# Editing an antibody Fv against a Bacteroidota Hpt domain

The target is an Hpt domain-containing protein from Bacteroidota.

Target sequence: MKGIPDFSYLNEVSGGDYSIMLEFIQIFKEQLPEFVQQLNEAIENKNYQAVAAIAHKAKSTVSIFGMHEWATLLKQVQLDINQGIIPDNLKQMVVDFEKDGFEIIEEAIKYAEKNK

Starting Fv, numbered sequentially along each chain: VH: QVQLVQSGAEVKKPGSSVKVSCKASGGIFSLDGISWVRQAPGQGLEWMGWILPIFDYTNYAQKFQGRVIITADESSNTAYMELNSLKSEDTAVYYCAKRRYNRLPSGGYRYYRVLDIWGQGTMVTVSS VL: DIVLTQTPLSLPVSLGDQASISCRSSQSLLDASGNNQLHWYLQKPGQSPKLLIYKASNRFSGVPDRFSGSGSGTDFTLKISRVEAEDLGVYFCSQWVNYDYITFGAGTKLELK

Structure prediction before any mutation:
């Protein structure tokens, strides 16, 4: 999922402060590989309650970085699983999530550098 | 007025657990990092760990890794610190403390990486 | 881990004396924005610690002019120009250069001779 980056919320919660933006970016940079690993493991073990729990946590993080389509998708994954519906293509979703997540991290770093 | 109010003193047996609460009033709880700092009688300050609620992000000092669990409940603006497998050496005053994260009149927020708001402390005594 | 070494650990004074407390760090405390993330706290008997100086040299609100902080990188100093009875207690330096980790010095007890 690709679009023009929306860093308005990152800017708001950081107060436009370079050091605080880097703090939030570094947290996401640490969380993204953990989300990916946990999602892949949960999917492999067919532990869909874990998938829903991880999706819920990931939604909060991606919302800070303006990943609105991902926030909507992750919410829908959570809702579907809670209703007993297993979403199609969960493995591909994780691949796309990792790719889009690293792209947004790189764009967020560039954005923060402009506010230095 | 920003305040942190902690739960009351506790007496515990070795091997048990304690869970101390820290209720915040004022400020922006989701953006304020809550640290836990302990002080054994006659000793210095020892940082245990913290939580940044908006990310549900925690980090613990190496000494406490595996024994401490720090959580936050945004609906009640309350942080918790649970310390497991208590020993007599865990007898201490436990503080919660936070940084301030203030909305600026011009928009945005301001904070410093400093613990400027402290709770009153919770004495935990571990004895047989 | 970043280790903070305070000297002296005990500082006996008479009221009206000048006092000087050193804090040395095992690593630079400059953050990515060029700020020294070194802070000073005073803990009076039976009280929670209170912020005194932030970012090496900035007095927190309500802190008297007799307190001053200086230093950069790894070497920091807190000075009290004229010690008053209300200044007695334990002084801690603390660092928060990395966003997710805090350490404290061992403390310096400012006490009457």
């Amino acid at each position: 999922m690709k679009g023009i980056p929306d860093f308005s919320y990152l800017n708001e919660v950081s107060g436009g402060d370079y050091s605080i933006m880097l703090e939030f970016i570094q947290i996401f940079k640490e969380q993204l590989p953990e989300f990916v690993q946990q999602l892949n493991e949960a999917i492999e073990n067919k532990n869909y309650q874990a998938v829903a729990a991880i999706a819920h946590k990931a939604k909060s993080t991606v919302s800070i970085f303006g990943m609105h389509e991902w926030a909507t998708l992750l919410k829908q994954v959570q809702l579907d699983i809670n209703q007993g519906i297993i979403p199609d293509n969960l493995k591909q979703m994780v691949v796309d999530f990792e790719k889009d997540g690293f792209e947004i991290i790189e764009e967020a770093i560039k954005y923060a550098e402009k506010n230095k | 007025q920003v305040q942190l109010v902690q739960s009351g003193a506790e007496v515990k047996k070795p091997g048990s657990s304690v869970k101390v609460s820290c209720k915040a009033s004022g400020g922006i709880f989701s953006l304020d990092g809550i640290s836990w700092v302990r002080q054994a009688p006659g000793q210095g300050l020892e940082w245990m760990g913290w939580i940044l609620p908006i990310f549900d992000y925690t980090n613990y000092a190496q000494k406490f890794q595996g024994r401490v669990i720090i959580t936050a409940d945004e609906s009640s603006n309350t942080a918790y610190m649970e310390l497991n497998s208590l020993k007599s050496e865990d007898t201490a005053v436990y503080y919660c403390a936070k940084r301030r994260y203030n909305r600026l009149p011009s928009g945005g927020y301001r904070y410093y990486r400093v613990l400027d708001i402290w709770g009153q402390g919770t004495m935990v005594t571990v004895s047989s | 881990d970043i280790v903070l070494t305070q000297t002296p650990l005990s500082l006996p004074v008479s009221l009206g004396d000048q006092a000087s407390i050193s804090c040395r760090s095992s690593q630079s405390l400059l953050d990515a924005s060029g700020n020294n993330q070194l802070h000073w706290y005073l803990q009076k008997p039976g009280q929670s610690p209170k912020l005194l100086i932030y970012k090496a040299s900035n007095r927190f609100s309500g802190v008297p002019d007799r307190f001053s902080g200086s230093g950069s990188g790894t070497d920091f100093t807190l000075k009290i120009s004229r010690v008053e009875a209300e200044d007695l207690g334990v002084y801690f330096c603390s660092q928060w250069v990395n966003y997710d980790y805090i350490t404290f010095g061992a403390g310096t007890k400012l006490e009457l001779k």

All structures and binding changes described here are computational predictions, not laboratory measurements.

## Trial 1: heavy-chain F55Y and light-chain D31T

With heavy-chain F55Y and light-chain D31T, predicted affinity falls far below that of the starting design. The variant has no reliable modelled pose, so only the old contacts can be read.

Heavy-chain F55, in CDR-H2, sits against target F24, I27, Q31, T61, I64 and F65, and its backbone hydrogen-bonds to Q31. This is a mostly nonpolar site, where the extra hydroxyl of tyrosine would need both room and a polar partner. Light-chain D31, in CDR-L1, only grazes target S19. That makes the tyrosine the likelier culprit, although the two edits are not separated. The starting design remains the current lead.

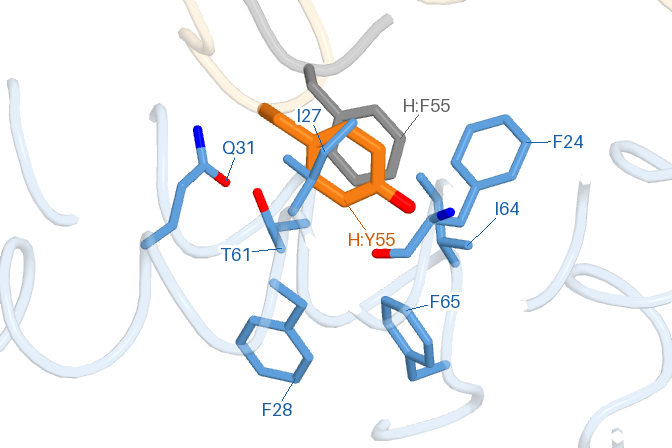
Heavy-chain F55Y among target F24, I27, Q31, T61, I64 and F65, with the old side chain in gray, the new one in orange and target residues in blue. Only one of the repeated predictions is pictured each time, with dashes for its possible hydrogen bonds; the text counts only contacts that most of the models share.

## Trial 2: light-chain N35D

Light-chain N35D is predicted to be helpful. It puts a negative charge into CDR-L1 with almost no change in side-chain shape. Neither the asparagine nor the aspartate keeps a steady contact with the target, so the contacts do not explain the gain. An effect on the loop's conformation is possible but unproven. This variant becomes the current lead.

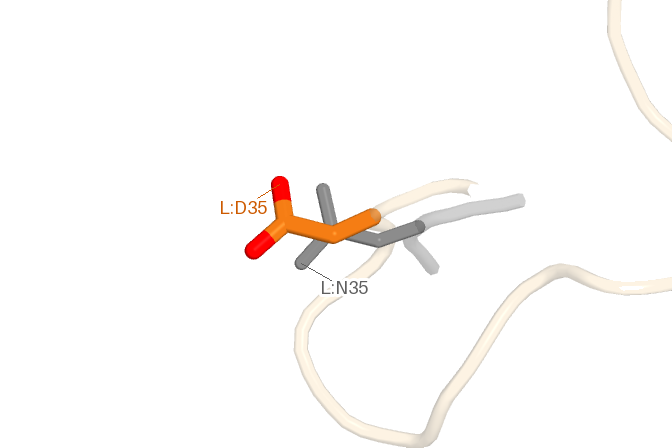
Light-chain N35D, with no target residue near enough to be drawn.

## Trial 3: heavy-chain I54L and light-chain S33N

Predicted binding is improved by heavy-chain I54L together with light-chain S33N.

In CDR-H2, heavy-chain I54 rests on target I64 alone, whereas leucine reaches both I64 and F24. Leucine branches one carbon farther from the backbone, which may help it span the two hydrophobic residues. In CDR-L1, light-chain S33 has no lasting contact. The longer asparagine, whose amide can both donate and accept hydrogen bonds, bonds to target D17 and the backbone of S19, and also lies against S19.

CDR-H3 gains contacts too. Heavy-chain Y109 forms backbone-to-backbone hydrogen bonds with target E12 and G15, and heavy-chain Y111 now meets target F24. Meanwhile, heavy-chain L31 loses its contact with target V13. Either edit could account for the improvement, and both enter the current lead.

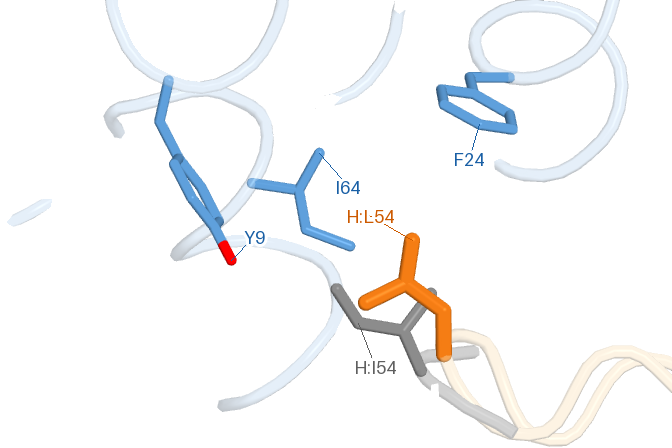
Heavy-chain I54L beside target Y9, F24 and I64.

## Trial 4: heavy-chain R99H and light-chain N33W

Heavy-chain R99H combined with light-chain N33W is expected to reduce affinity sharply. No dependable pose emerges for this complex.

In the current lead, heavy-chain R99 of CDR-H3 forms a salt bridge with target E23. Histidine is shorter and mostly neutral at physiological pH, so it is a poor substitute for that pairing. Tryptophan at light-chain 33 replaces the compact amide that bonds to target D17 and S19 with a bulky ring system. Either change could disrupt the interface, and neither is kept.

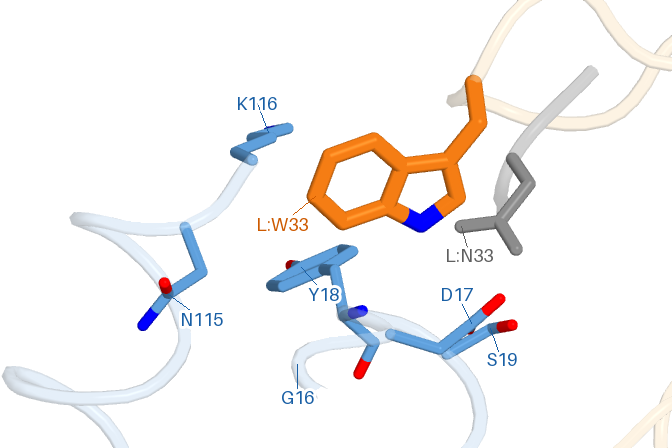
Light-chain N33W near target G16, D17, Y18 and S19.

## Trial 5: heavy-chain L52I

The single edit heavy-chain L52I is inferior by the score. Leucine at this CDR-H2 position leans on target F24, while isoleucine only brushes E23 and I27. Nearby, heavy-chain F55 loses its contact with target F65.

The two side chains have the same size and similar hydrophobicity, which points to shape. Isoleucine's branch next to the backbone may fit awkwardly in this part of the loop. The current lead keeps its leucine.

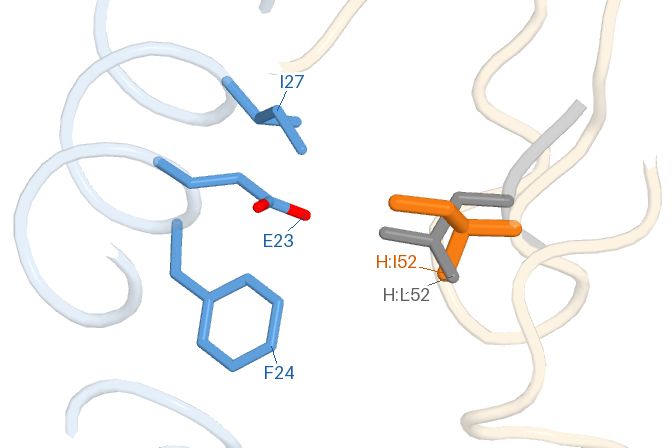
Heavy-chain L52I with target E23, F24 and I27.

## Trial 6: heavy-chain L54F and light-chain Y99Q

Pairing heavy-chain L54F with light-chain Y99Q is predicted to be harmful.

Phenylalanine at heavy-chain 54 keeps target I64 but gives up F24, so the larger, flatter side chain reaches less of the hydrophobic patch than leucine does. In CDR-L3, light-chain Y99 lies along target E23, Q26 and I27 and hydrogen-bonds to E30. Glutamine retains only the E23 contact. Light-chain A32 picks up target S19, evidently without making up the difference. Both edited positions lose contacts, so the drop cannot be assigned to one, and both edits are discarded.

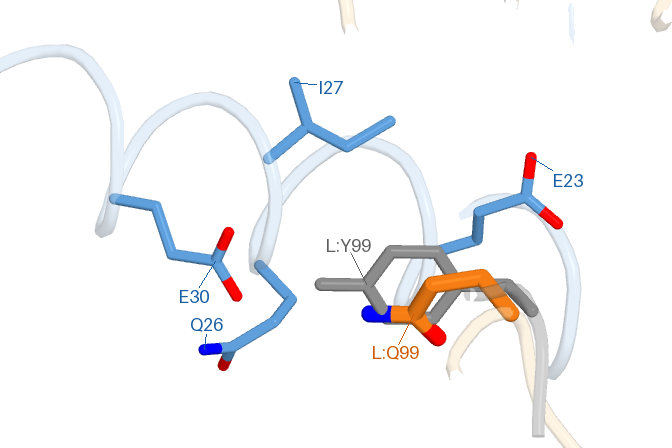
Light-chain Y99Q alongside target E23, Q26, I27 and E30.

## Trial 7: heavy-chain D32M and light-chain L30V

Predicted affinity rises with heavy-chain D32M and light-chain L30V. The first exchanges a negative charge in CDR-H1 for a flexible nonpolar side chain, and the second shortens a hydrophobic residue in CDR-L1. Neither position touches the target consistently before or after, so any benefit is presumably indirect. Both edits are carried into the current lead.

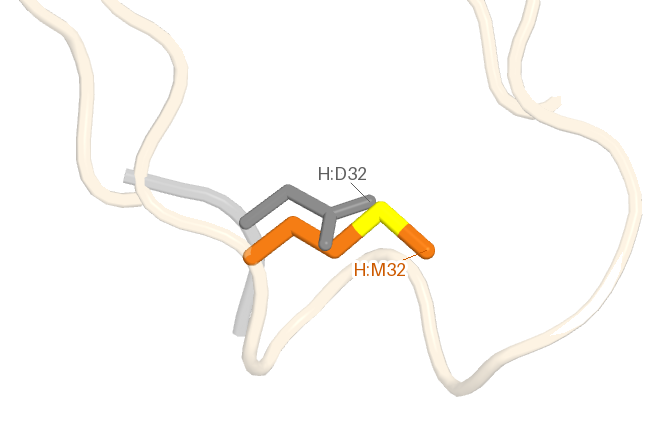
Heavy-chain D32M, with no target residue within drawing range.

## Trial 8: heavy-chain L52S

Heavy-chain L52S leaves predicted binding essentially unchanged. In the current lead, L52 now makes only glancing contact with target E23, F24 and I27. Serine loses even that, and heavy-chain F55 again parts from target F65.

The same F65 contact is lost in trial 5, so its loss alone is a weak explanation for the drop there. This position seems to tolerate a small side chain better than a beta-branched one, although the two were tested on different leads. Leucine stays.

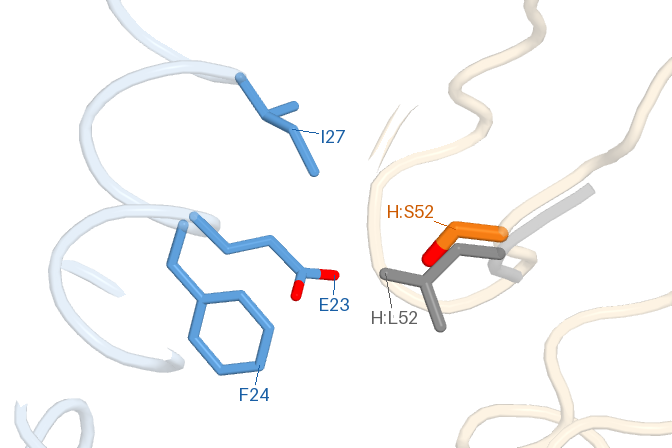
Heavy-chain L52S near target E23, F24 and I27.

## Trial 9: heavy-chain F55Y/R99K

The heavy-chain double edit F55Y/R99K is far inferior by the score, and the model cannot place the Fv with confidence.

Tyrosine again brings a hydroxyl to the site formed by target F24, I27, T61, I64 and F65. Lysine preserves the positive charge at heavy-chain 99, but it is shorter than arginine and lacks the guanidinium group that can engage both carboxylate oxygens of target E23.

F55Y has now appeared in two large predicted losses with different partners, which strengthens the suspicion against it. The same is true of replacing heavy-chain R99, however, and neither change has been tested alone. The current lead stands.

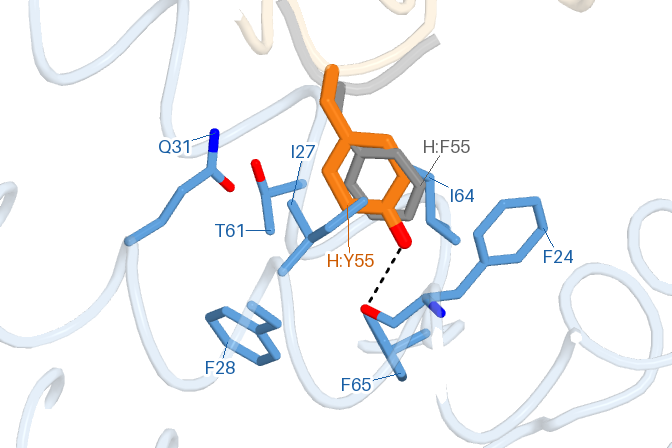
Heavy-chain F55Y surrounded by target F24, I27, Q31, T61, I64 and F65.

## Trial 10: heavy-chain P53L and light-chain Y101T

Heavy-chain P53L plus light-chain Y101T is expected to enhance affinity. Neither position has a steady target contact in either version.

Removing the proline frees the CDR-H2 backbone just ahead of heavy-chain L54 and F55, which might let them settle better. In CDR-L3, threonine replaces a large ring next to light-chain D100, and that aspartate no longer sits close to target E30. Separating two negative charges could help, but these explanations are both inferences. The pair joins the current lead.

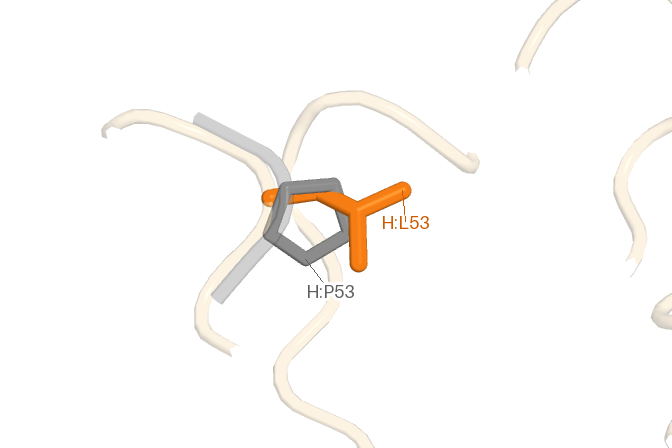
Heavy-chain P53L, with no target residue close enough to show.

## Trial 11: heavy-chain G107A and light-chain Y99N

Heavy-chain G107A with light-chain Y99N is predicted to be harmless, though no better than the current lead.

Alanine at heavy-chain 107, in CDR-H3, skims target E12 just as glycine does. Asparagine at light-chain 99 keeps target E23 but loses Q26, I27 and the hydrogen bond to E30. Heavy-chain Y57 now bonds to target E30 instead, and heavy-chain R113 to the backbone of target S19, while heavy-chain D56 loses target K57. The new bonds may offset the losses. Neither edit is adopted.

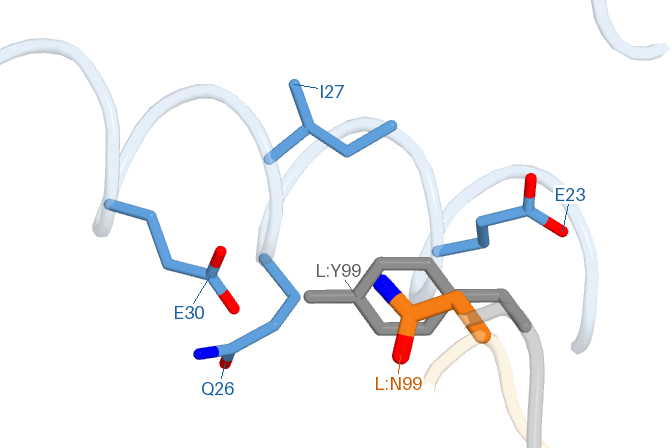
Light-chain Y99N next to target E23, Q26, I27 and E30.

## Trial 12: heavy-chain D56M and light-chain Y99D

Predicted affinity holds about level with heavy-chain D56M and light-chain Y99D.

Methionine at heavy-chain 56, in CDR-H2, keeps the contact with target K57 and adds H56, suggesting that a negative charge is not required here. Aspartate at light-chain 99 touches only target E23. Heavy-chain Y57 and R113 gain the same hydrogen bonds as in trial 11, and light-chain D100 returns to the vicinity of target E30.

Light-chain Y99 therefore looks replaceable, at least in these combinations. That shifts some suspicion for trial 6 toward heavy-chain L54F, without proving it. The current lead is retained.

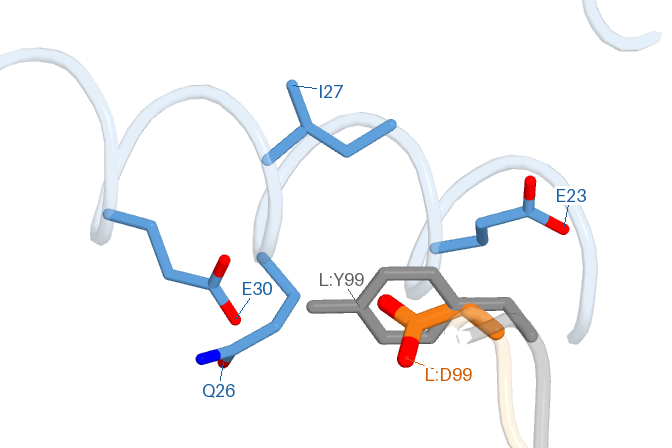
Light-chain Y99D facing target E23, Q26, I27 and E30.

## Trial 13: heavy-chain G108S and light-chain V30L

The variant carrying heavy-chain G108S and light-chain V30L is about equal to the current lead by the score.

Serine at heavy-chain 108 turns a faint contact with target E12 into a firmer one. The backbone of heavy-chain D56 gains a hydrogen bond to target K57, but heavy-chain L104 loses target G15, so the changes may cancel. Light-chain V30L restores the starting leucine, still without a steady contact. This hints that the valine mattered little in trial 7, although the accompanying edit clouds the comparison. Neither edit is carried forward.

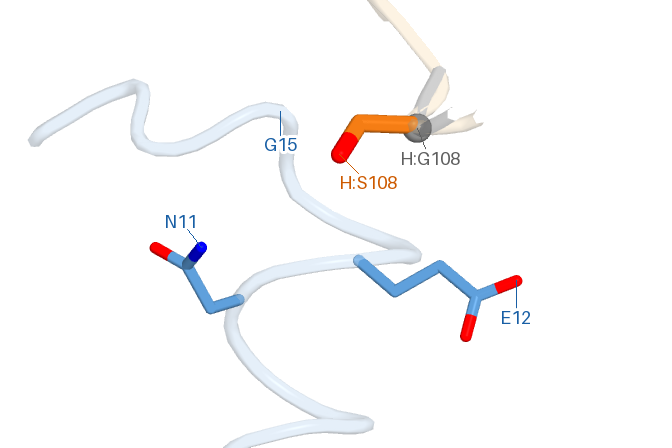
Heavy-chain G108S by target N11, E12 and G15.

## Trial 14: light-chain D35K

Predicted binding is about the same after light-chain D35K. Like aspartate, lysine makes no stable contact with the target. Since reversing the charge has so little effect, simple electrostatic attraction is an unlikely explanation for the gain in trial 2. The current lead keeps aspartate.

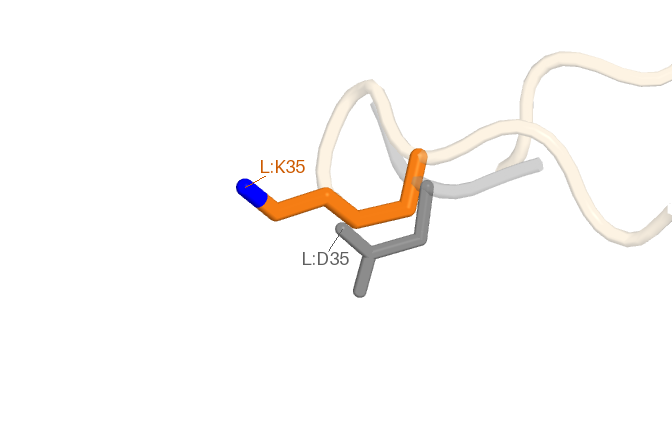
Light-chain D35K, with no target residue close enough to be drawn.

## The resulting design

The best design overall comes from trial 10 and carries heavy-chain D32M/P53L/I54L and light-chain L30V/S33N/N35D/Y101T. Its predicted binding is greatly improved over the start, and its interface is modelled with confidence. Among the edited residues, only heavy-chain L54 and light-chain N33 contact the target steadily.

Final sequence: VH: QVQLVQSGAEVKKPGSSVKVSCKASGGIFSLMGISWVRQAPGQGLEWMGWILLLFDYTNYAQKFQGRVIITADESSNTAYMELNSLKSEDTAVYYCAKRRYNRLPSGGYRYYRVLDIWGQGTMVTVSS VL: DIVLTQTPLSLPVSLGDQASISCRSSQSLVDANGDNQLHWYLQKPGQSPKLLIYKASNRFSGVPDRFSGSGSGTDFTLKISRVEAEDLGVYFCSQWVNYDTITFGAGTKLELK

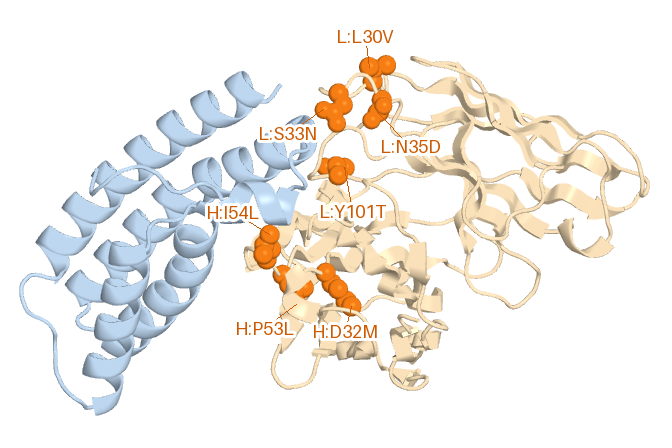
The final complex, with the target in pale blue, the Fv in pale orange and the side chains that differ from the start as orange spheres.

## What this target wants from a binder

The predictions favor well-fitted nonpolar side chains on the helical patch around target F24, I27, I64 and F65. Phenylalanine at heavy-chain 55 is the centerpiece, and leucine at heavy-chain 54 covers target V13, F24 and I64. Heavy-chain L52, Y57 and Y111 extend this packing.

Around that patch, the favored designs pair target E23 with heavy-chain R99 and R113, and offer target D17 and S19 a compact amide at light-chain 33. The backbone of heavy-chain Y109 bonds to target E12 and G15. There appears to be more freedom at heavy-chain 56, 107 and 108 and at light-chain 35 and 99.

The predictions argue against isoleucine at heavy-chain 52. On the evidence of paired edits only, they also disfavor tyrosine at heavy-chain 55, phenylalanine at heavy-chain 54, histidine or lysine at heavy-chain 99, and tryptophan at light-chain 33. The best-scoring route keeps the central phenylalanine and the salt bridges intact while adjusting the loop residues around them.